# Minibinder substitutions against prefoldin subunit alpha

Target, prefoldin subunit alpha (possibly one domain of it): MSGQPTNDELQRLAAQHDEHQAQAEMLAEQIEAIQISIIECERAVNAIDALKDEDEVAALVPIGAGSFMHAKLAKSDRTIISLGSNVSAEMSSDAAKDRLVDRREKLAKILEQMNQTMGELAKRIQAIQAAATKQTQARQPDQAYI

Starting minibinder, 71 residues: SPKKVLVLVELRDPRTGHLSQALLLVDYEDVKDASPEELVELAKSFLRQEGYTDEKEISEMLTGVHIPRDQ

The two are predicted to dock like this:
Amino acid sequence: MSGQPTNDELQRLAAQHDEHQAQAEMLAEQIEAIQISIIECERAVNAIDALKDEDEVAALVPIGAGSFMHAKLAKSDRTIISLGSNVSAEMSSDAAKDRLVDRREKLAKILEQMNQTMGELAKRIQAIQAAATKQTQARQPDQAYI
Amino acid sequence: SPKKVLVLVELRDPRTGHLSQALLLVDYEDVKDASPEELVELAKSFLRQEGYTDEKEISEMLTGVHIPRDQ
Repeated sequence: MSGQPTNDELQRLAAQHDEHQAQAEMLAEQIEAIQISIIECERAVNAIDALKDEDEVAALVPIGAGSFMHAKLAKSDRTIISLGSNVSAEMSSDAAKDRLVDRREKLAKILEQMNQTMGELAKRIQAIQAAATKQTQARQPDQAYI
Repeated sequence: SPKKVLVLVELRDPRTGHLSQALLLVDYEDVKDASPEELVELAKSFLRQEGYTDEKEISEMLTGVHIPRDQ
């Protein structure tokens, strides 16, 4: 429909915008979760490195209700890490560190891809806004006094 | 080597509410007499080392700092 914008075109643009906005919000939540996982991997690696030469380190074990029990960490060359899905594995601390570093690197690659997808979504949302602005400007004739 | 203790830093992501923790290995002599305010500053320094630069965000993230004492 040349030179004649319609409610159907504006409704189509609004539906596309809402769909892409919902996708961007979901992706933002996933990005945040990945960033948290990366930080937790780094903290675990730093803890393994810090404790590797230490013996009888005093610590607190959370027992619920904001309460703690005293504990002592014995020197160990073993670490228990999560493999996901409530499954854990014991391995050498060096192997655990290698797995956590590899996991962090894989998560960083996923994060990079998600950031690229977010950039693509942002461009699509901007294009829809620009198209909606053109349709609105084409539909706003000068006010006529009657 | 000097006696070591683990400082437990409890964290909450202010945007998602995700709970997490960090363990800081420190000399017991450096923290045995630390006030609550001094422990909070230790934890904030740790967060700055992790790359957090917004002091309001750092304060909102920090929900607890604990050390083993008297044992």

The site had a strand region and a helical face. Binder K4 and L6 made backbone hydrogen bonds with target A58, while nearby binder side chains lay against target A50, L51, V57, A59, L60 and F68. On the target helix, I36 sat among the charged E32, E40 and R43, facing binder D13, T16, H18, S20 and E50.

All structures and substitution effects described here were predicted by computation, and none was measured. Each variant was built on the template, meaning the best design up to that point, and compared with it.

## S45->E

S45, in the binder's first helix, had no lasting contact with the target. With S45->E introduced, predicted affinity held about steady, and the template stayed as it was. The glutamate also stayed clear of the target, so its charge probably had little to act on.

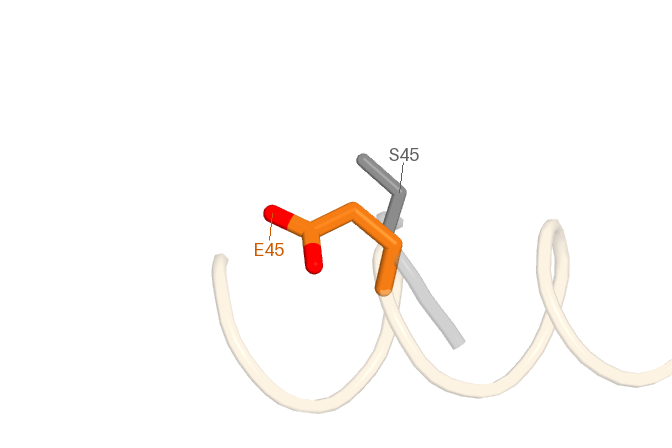
S45->E, with no target residue near enough to draw; close-ups show the old side chain in gray, the new one in orange and target residues in blue. Throughout, dashed lines are the polar contacts of just the one model drawn; the text counts only contacts that most of the models share.

## L47->F

L47, in the same helix, grazed target R43. Were L47->F made, binding would probably be compromised, and the substitution was dropped. The variant could not be placed on the target with confidence. The larger ring may have disturbed the binder's own packing, but so faint an original contact explains little.

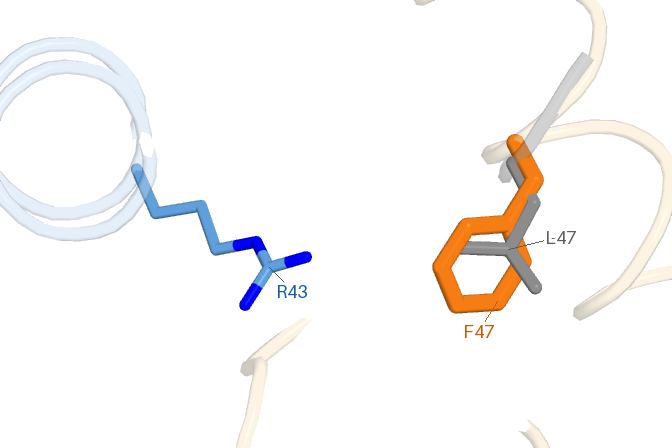
L47->F beside target R43, overlaid on the template's pose.

## L6->R/L11->A

Both positions lay in the binder's first strand. L6 rested against target V57 and A59 and bonded to the A58 backbone, while L11 only brushed target R43. Modeling suggested that the pair cost affinity, and it was not kept. No reliable pose emerged. A charged arginine would suit that nonpolar patch poorly, although the loss of bulk at position 11 could also have mattered.

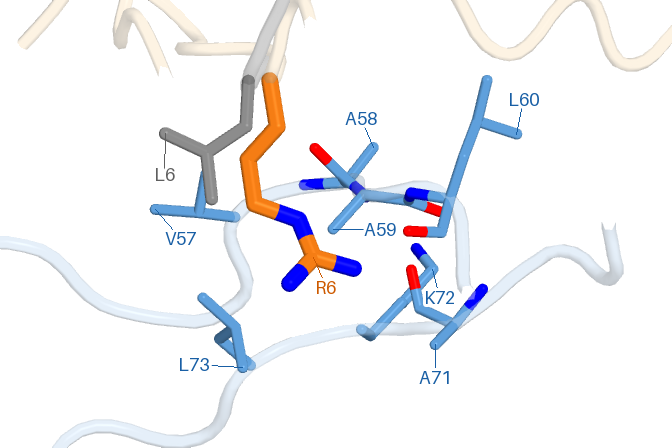
L6->R near target V57, A58, A59 and L73, overlaid on the template's pose.

## L8->R/R15->S

L8, in the first strand, sat against target F68, and loop residue R15 had marginal contact with target E32. With both substitutions introduced, computed affinity fell, so the template was unchanged. The binding mode became uncertain. Putting a charge in a hydrophobic contact and removing one near a glutamate were both plausible causes, and neither was tested alone.

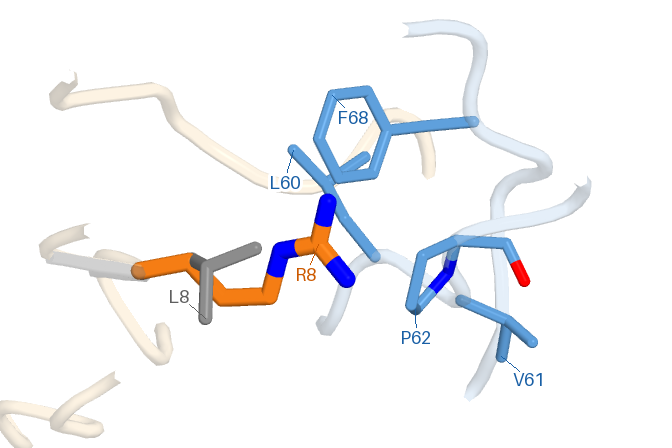
L8->R near target L60, V61, P62 and F68, overlaid on the template's pose.

## H18->R/L19->E

In the second strand, H18 lay against target I36 and hydrogen-bonded to target E40, which L19 just reached. The prediction placed this variant below the template, and it was set aside. Its position on the target was unresolved. Arginine may not have reproduced the compact fit of histidine, or the new glutamate may have been repelled by target E40.

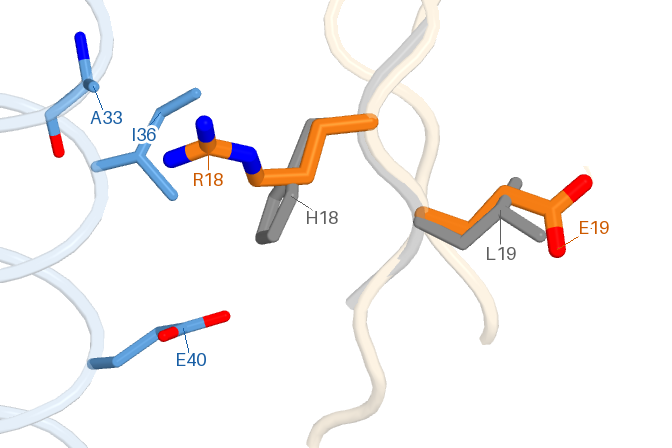
H18->R/L19->E near target A33, I36 and E40, overlaid on the template's pose.

## H66->V/R69->T

H66, in the third strand, leaned on target F68, and loop residue R69 skimmed target H70. A binder carrying both substitutions was expected to lose affinity, and neither was retained. The model gave no dependable complex. Both new residues were shorter and beta-branched, which could have altered their reach or the local backbone, but their effects could not be separated.

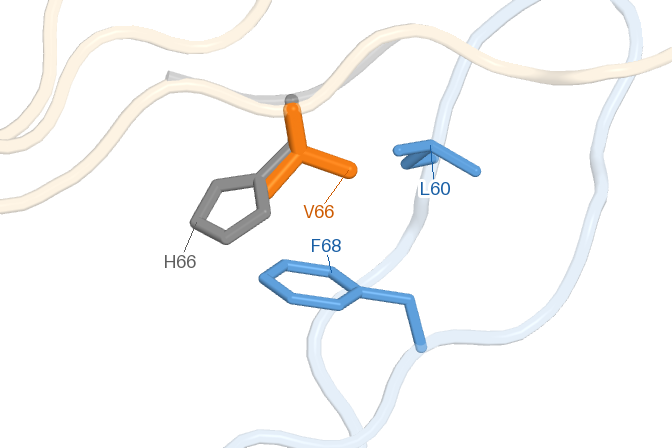
H66->V near target L60 and F68, overlaid on the template's pose.

## D27->K

D27, in the second strand, made no consistent target contact. If D27->K were made, binding would probably improve, and this variant became the template. The lysine had no consistent contact either, but binder K4 gained a salt bridge with target E54 and lost its packing against target V57. The charge reversal may have acted indirectly, making this end of the binder more compatible with an acidic part of the target.

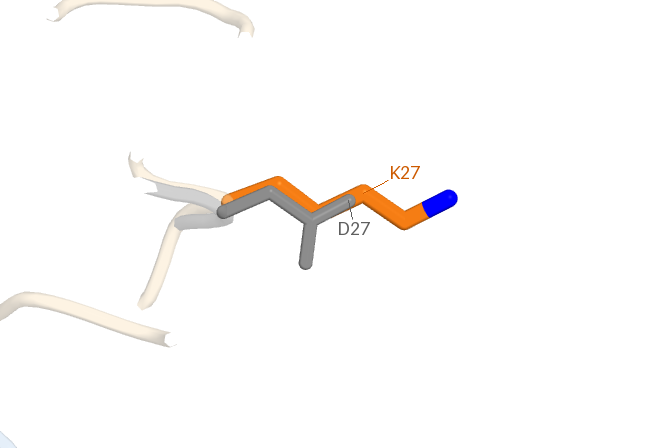
D27->K, with no target residue close enough to draw.

## L6->M/H18->N

L6 lay against target V57 and A59 at the strand pairing, and H18 contacted I36 and E40 on the target helix. Modeling suggested a large loss of affinity, and the pair was discarded. No pose could be trusted. Changing a residue in each region of the site may have loosened both, though this variant could not apportion the loss.

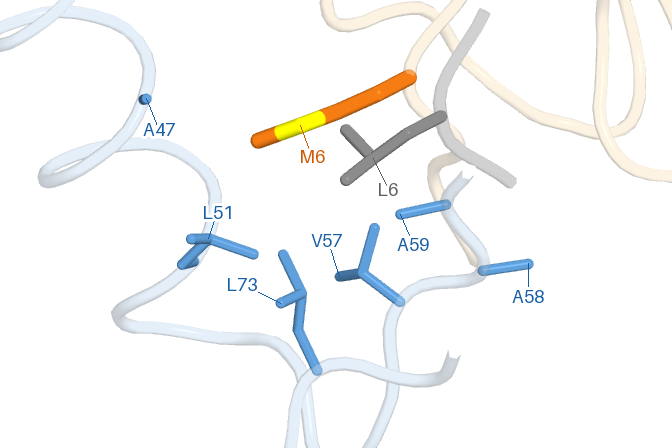
L6->M near target L51, V57, A58, A59 and L73.

## Q21->R

Q21, in the second strand, made only glancing contact with target R43 and P62. With Q21->R introduced, predicted affinity fell sharply, and glutamine was kept. The variant had no well-defined placement. A long, positive side chain near target R43 could have caused repulsion or crowding, even where the original residue appeared to do little.

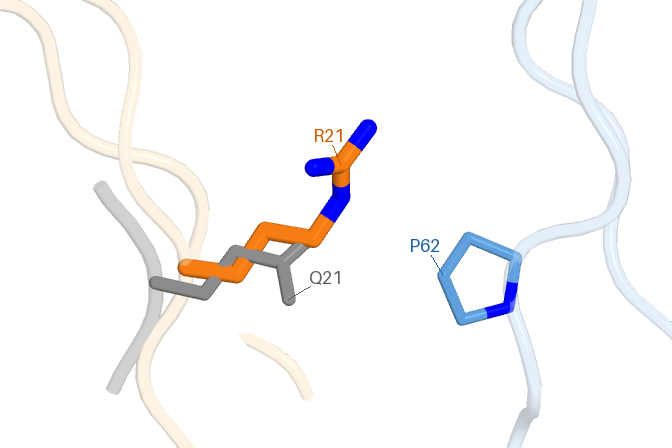
Q21->R beside target P62, overlaid on the template's pose.

## L6->M

Here L6, with its contacts to target V57, A58 and A59, was changed alone. The computed result put L6->M below the template, so leucine stayed. Methionine preserved the backbone bond to target A58 and the contact with A59, but lay against L51 instead of V57. Binder R15 also gained contact with target E32. Branched leucine probably fitted the patch better than flexible methionine. The drop was smaller than for L6->M/H18->N, suggesting that H18->N had added to that loss.

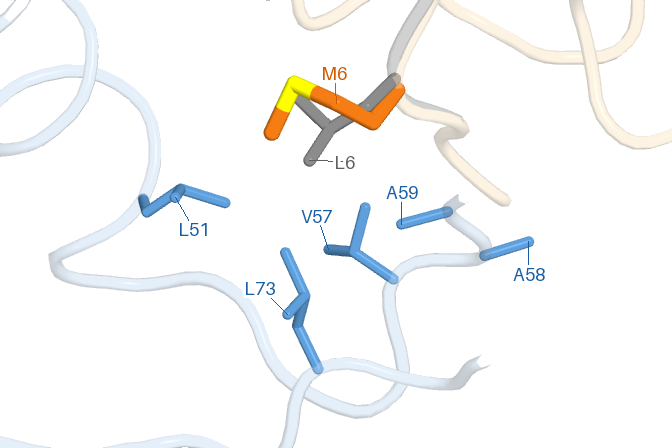
L6->M among target L51, V57, A58, A59 and L73.

## S20->Y

In this template, second-strand S20 lay just within reach of target E40 and R43. Should the binder carry S20->Y, its affinity was predicted to fall steeply, and the substitution was rejected. The model could not settle on a complex. There was probably too little room for an aromatic ring against the target helix.

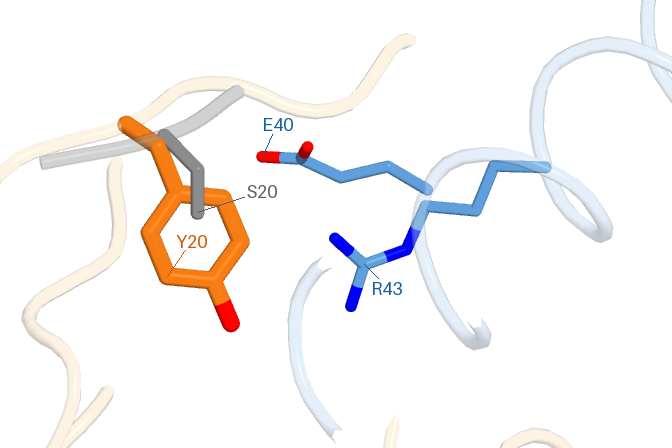
S20->Y near target E40 and R43.

## K44->R/F46->L

Both residues belonged to the first helix, where K44 had no regular target contact and F46 lay against target R43. If both substitutions were made, binding would probably be badly compromised, so the template stood. The resulting pose was unreliable. An aromatic ring can support an arginine side chain in a way leucine cannot, which made F46->L a plausible cause, but K44->R could not be excluded.

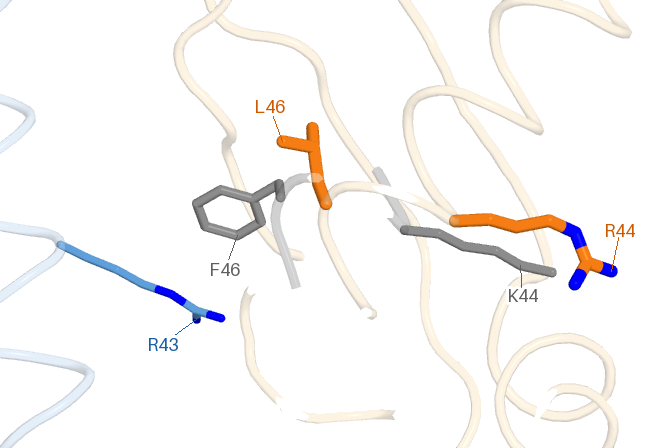
K44->R/F46->L, with target R43 drawn.

## L24->F/A34->M

Neither L24, in the second strand, nor A34, in a loop, made a persistent target contact. Modeling suggested that the binder gained affinity, and both substitutions entered the template.

The new side chains also stayed off the target. Binder R15 gained contact with target E32, and binder E50 with target I39. Meanwhile, binder D13 and H18 lost packing against target I36, and H18 lost its hydrogen bond to target E40. The larger residues may have adjusted the binder's own packing, but these mixed changes did not explain the gain, and neither substitution could be credited alone.

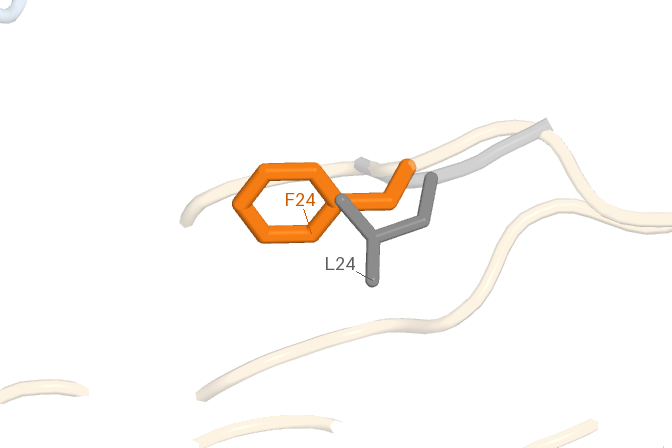
L24->F, with no target residue near enough to draw.

## D13->Y

D13, in the first strand, now only grazed target I36, and in the starting design it had sat close to the like charge of target E32. With D13->Y introduced, predicted affinity rose greatly, and the variant became the template.

The tyrosine lay against target I36 and hydrogen-bonded to target R43. In the adjoining binder loop, R15 gained contact with target A28 and a backbone hydrogen bond to E32, and T16 reached target E29. Binder Y52 lost contact with target I39. Tyrosine probably suited this mixed surface by offering a ring to the isoleucine and a hydroxyl to the arginine, while removing a negative charge from an acidic neighborhood.

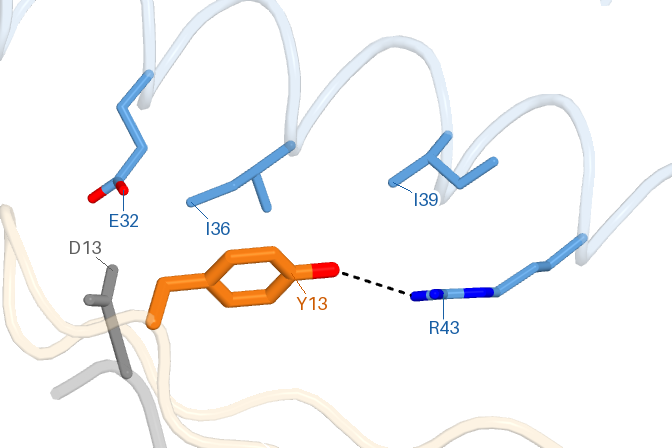
D13->Y among target E32, I36, I39 and R43.

## V5->S/R15->D

V5, in the first strand, rested on target A58. R15 lay along target A28, E29 and E32, with a backbone hydrogen bond to E32. The prediction placed the variant far below the template, and it was not carried forward.

Serine made only faint contact with target V57 and A58, and aspartate put a negative charge beside target E32. Binder T16 lost its hydrogen bonds to that glutamate, and binder L6 lost contact with target A59, although binder K4 regained target V57. Charge repulsion and thinner packing at the strand could both have contributed.

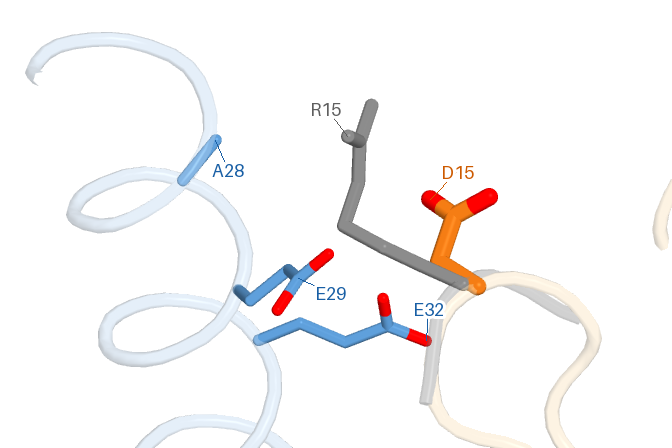
R15->D near target A28, E29 and E32.

## H66->N/Q71->S

H66 lay against target F68, and Q71, the binder's last residue, brushed target H70. A binder carrying both substitutions was expected to keep about the same affinity, and the template was left alone. Asparagine touched target L60 and F68 only lightly, and serine made no lasting contact. The histidine ring therefore seemed dispensable here, which cautioned against blaming its removal for the H66->V/R69->T result.

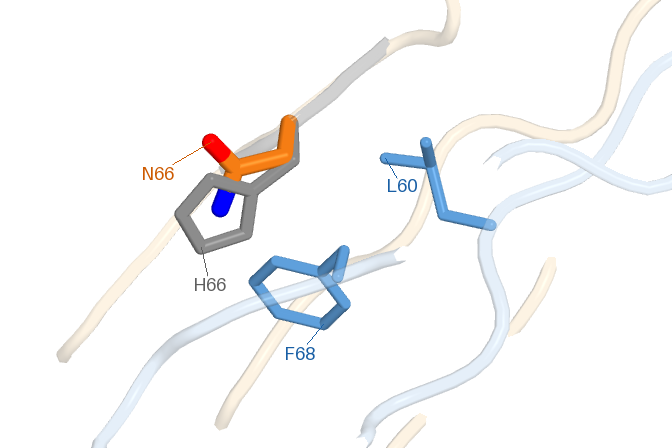
H66->N near target L60 and F68.

## A22->P

A22, in the second strand, sat against target R43. If A22->P were made, binding would probably be little affected, and alanine was retained. Proline kept the contact with target R43. Binder Y13 gained contact with target E32, while binder S20 lost a hydrogen bond to target E40. Proline often disrupts strands, but this position apparently accommodated it.

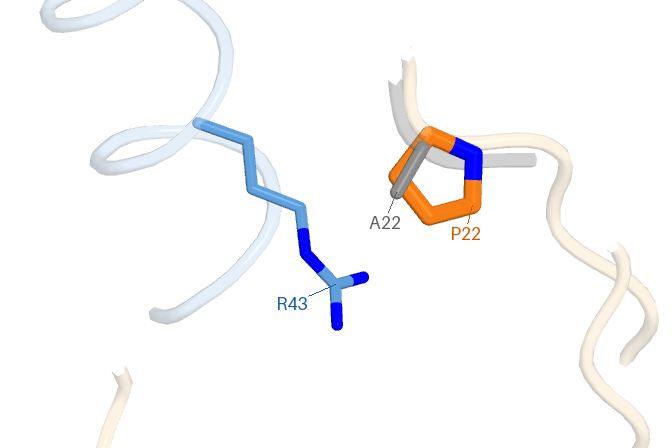
A22->P beside target R43.

## Final design

The best design overall was the D13->Y variant: SPKKVLVLVELRYPRTGHLSQALFLVKYEDVKDMSPEELVELAKSFLRQEGYTDEKEISEMLTGVHIPRDQ

It carried D13->Y/L24->F/D27->K/A34->M and was predicted to bind far better than the starting design, with a confidently modeled interface. Binder H18 again contacted target I36 and E40 in this complex.

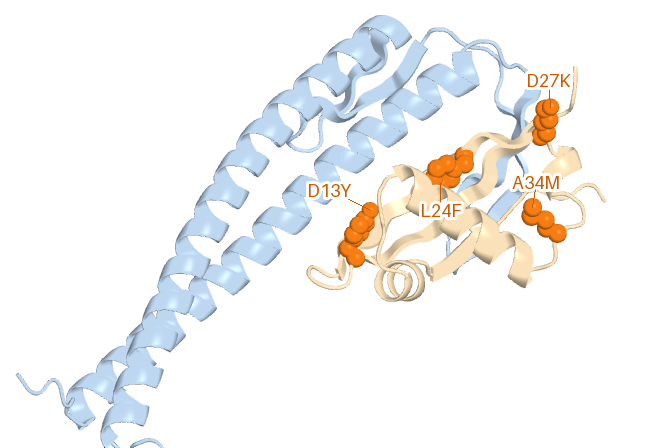
The final complex, with the target in pale blue, the binder in pale orange and side chains that differ from the start as orange spheres.

## What the target wants from a binder

At the target's strand region, the predictions favored backbone pairing of binder K4 and L6 with target A58, supported by nonpolar side chains. Leucine was preferred to methionine at binder position 6. Binder V5, L8, L25 and P68 covered the surrounding surface, including target L51, V57, L60 and F68, and K4 paired with target E54. Position 66 appeared to tolerate a smaller polar residue.

On the target helix, the clearest preference was for tyrosine over aspartate at binder position 13, bridging target I36 and R43. The best design also had R15 and T16 against target E29 and E32, H18 and a small S20 bonding to target E40, and E50 forming a salt bridge with target R43. Position 22 accepted alanine or proline. Away from the interface, the predictions favored K27 and the F24/M34 pair, for less certain reasons.

Single substitutions argued against tyrosine at binder position 20, arginine at 21 and phenylalanine at 47. Paired substitutions suggested, less firmly, avoiding arginine at 6 or 8, acidic residues facing target E32 or E40, and the replacement of binder H18 or F46.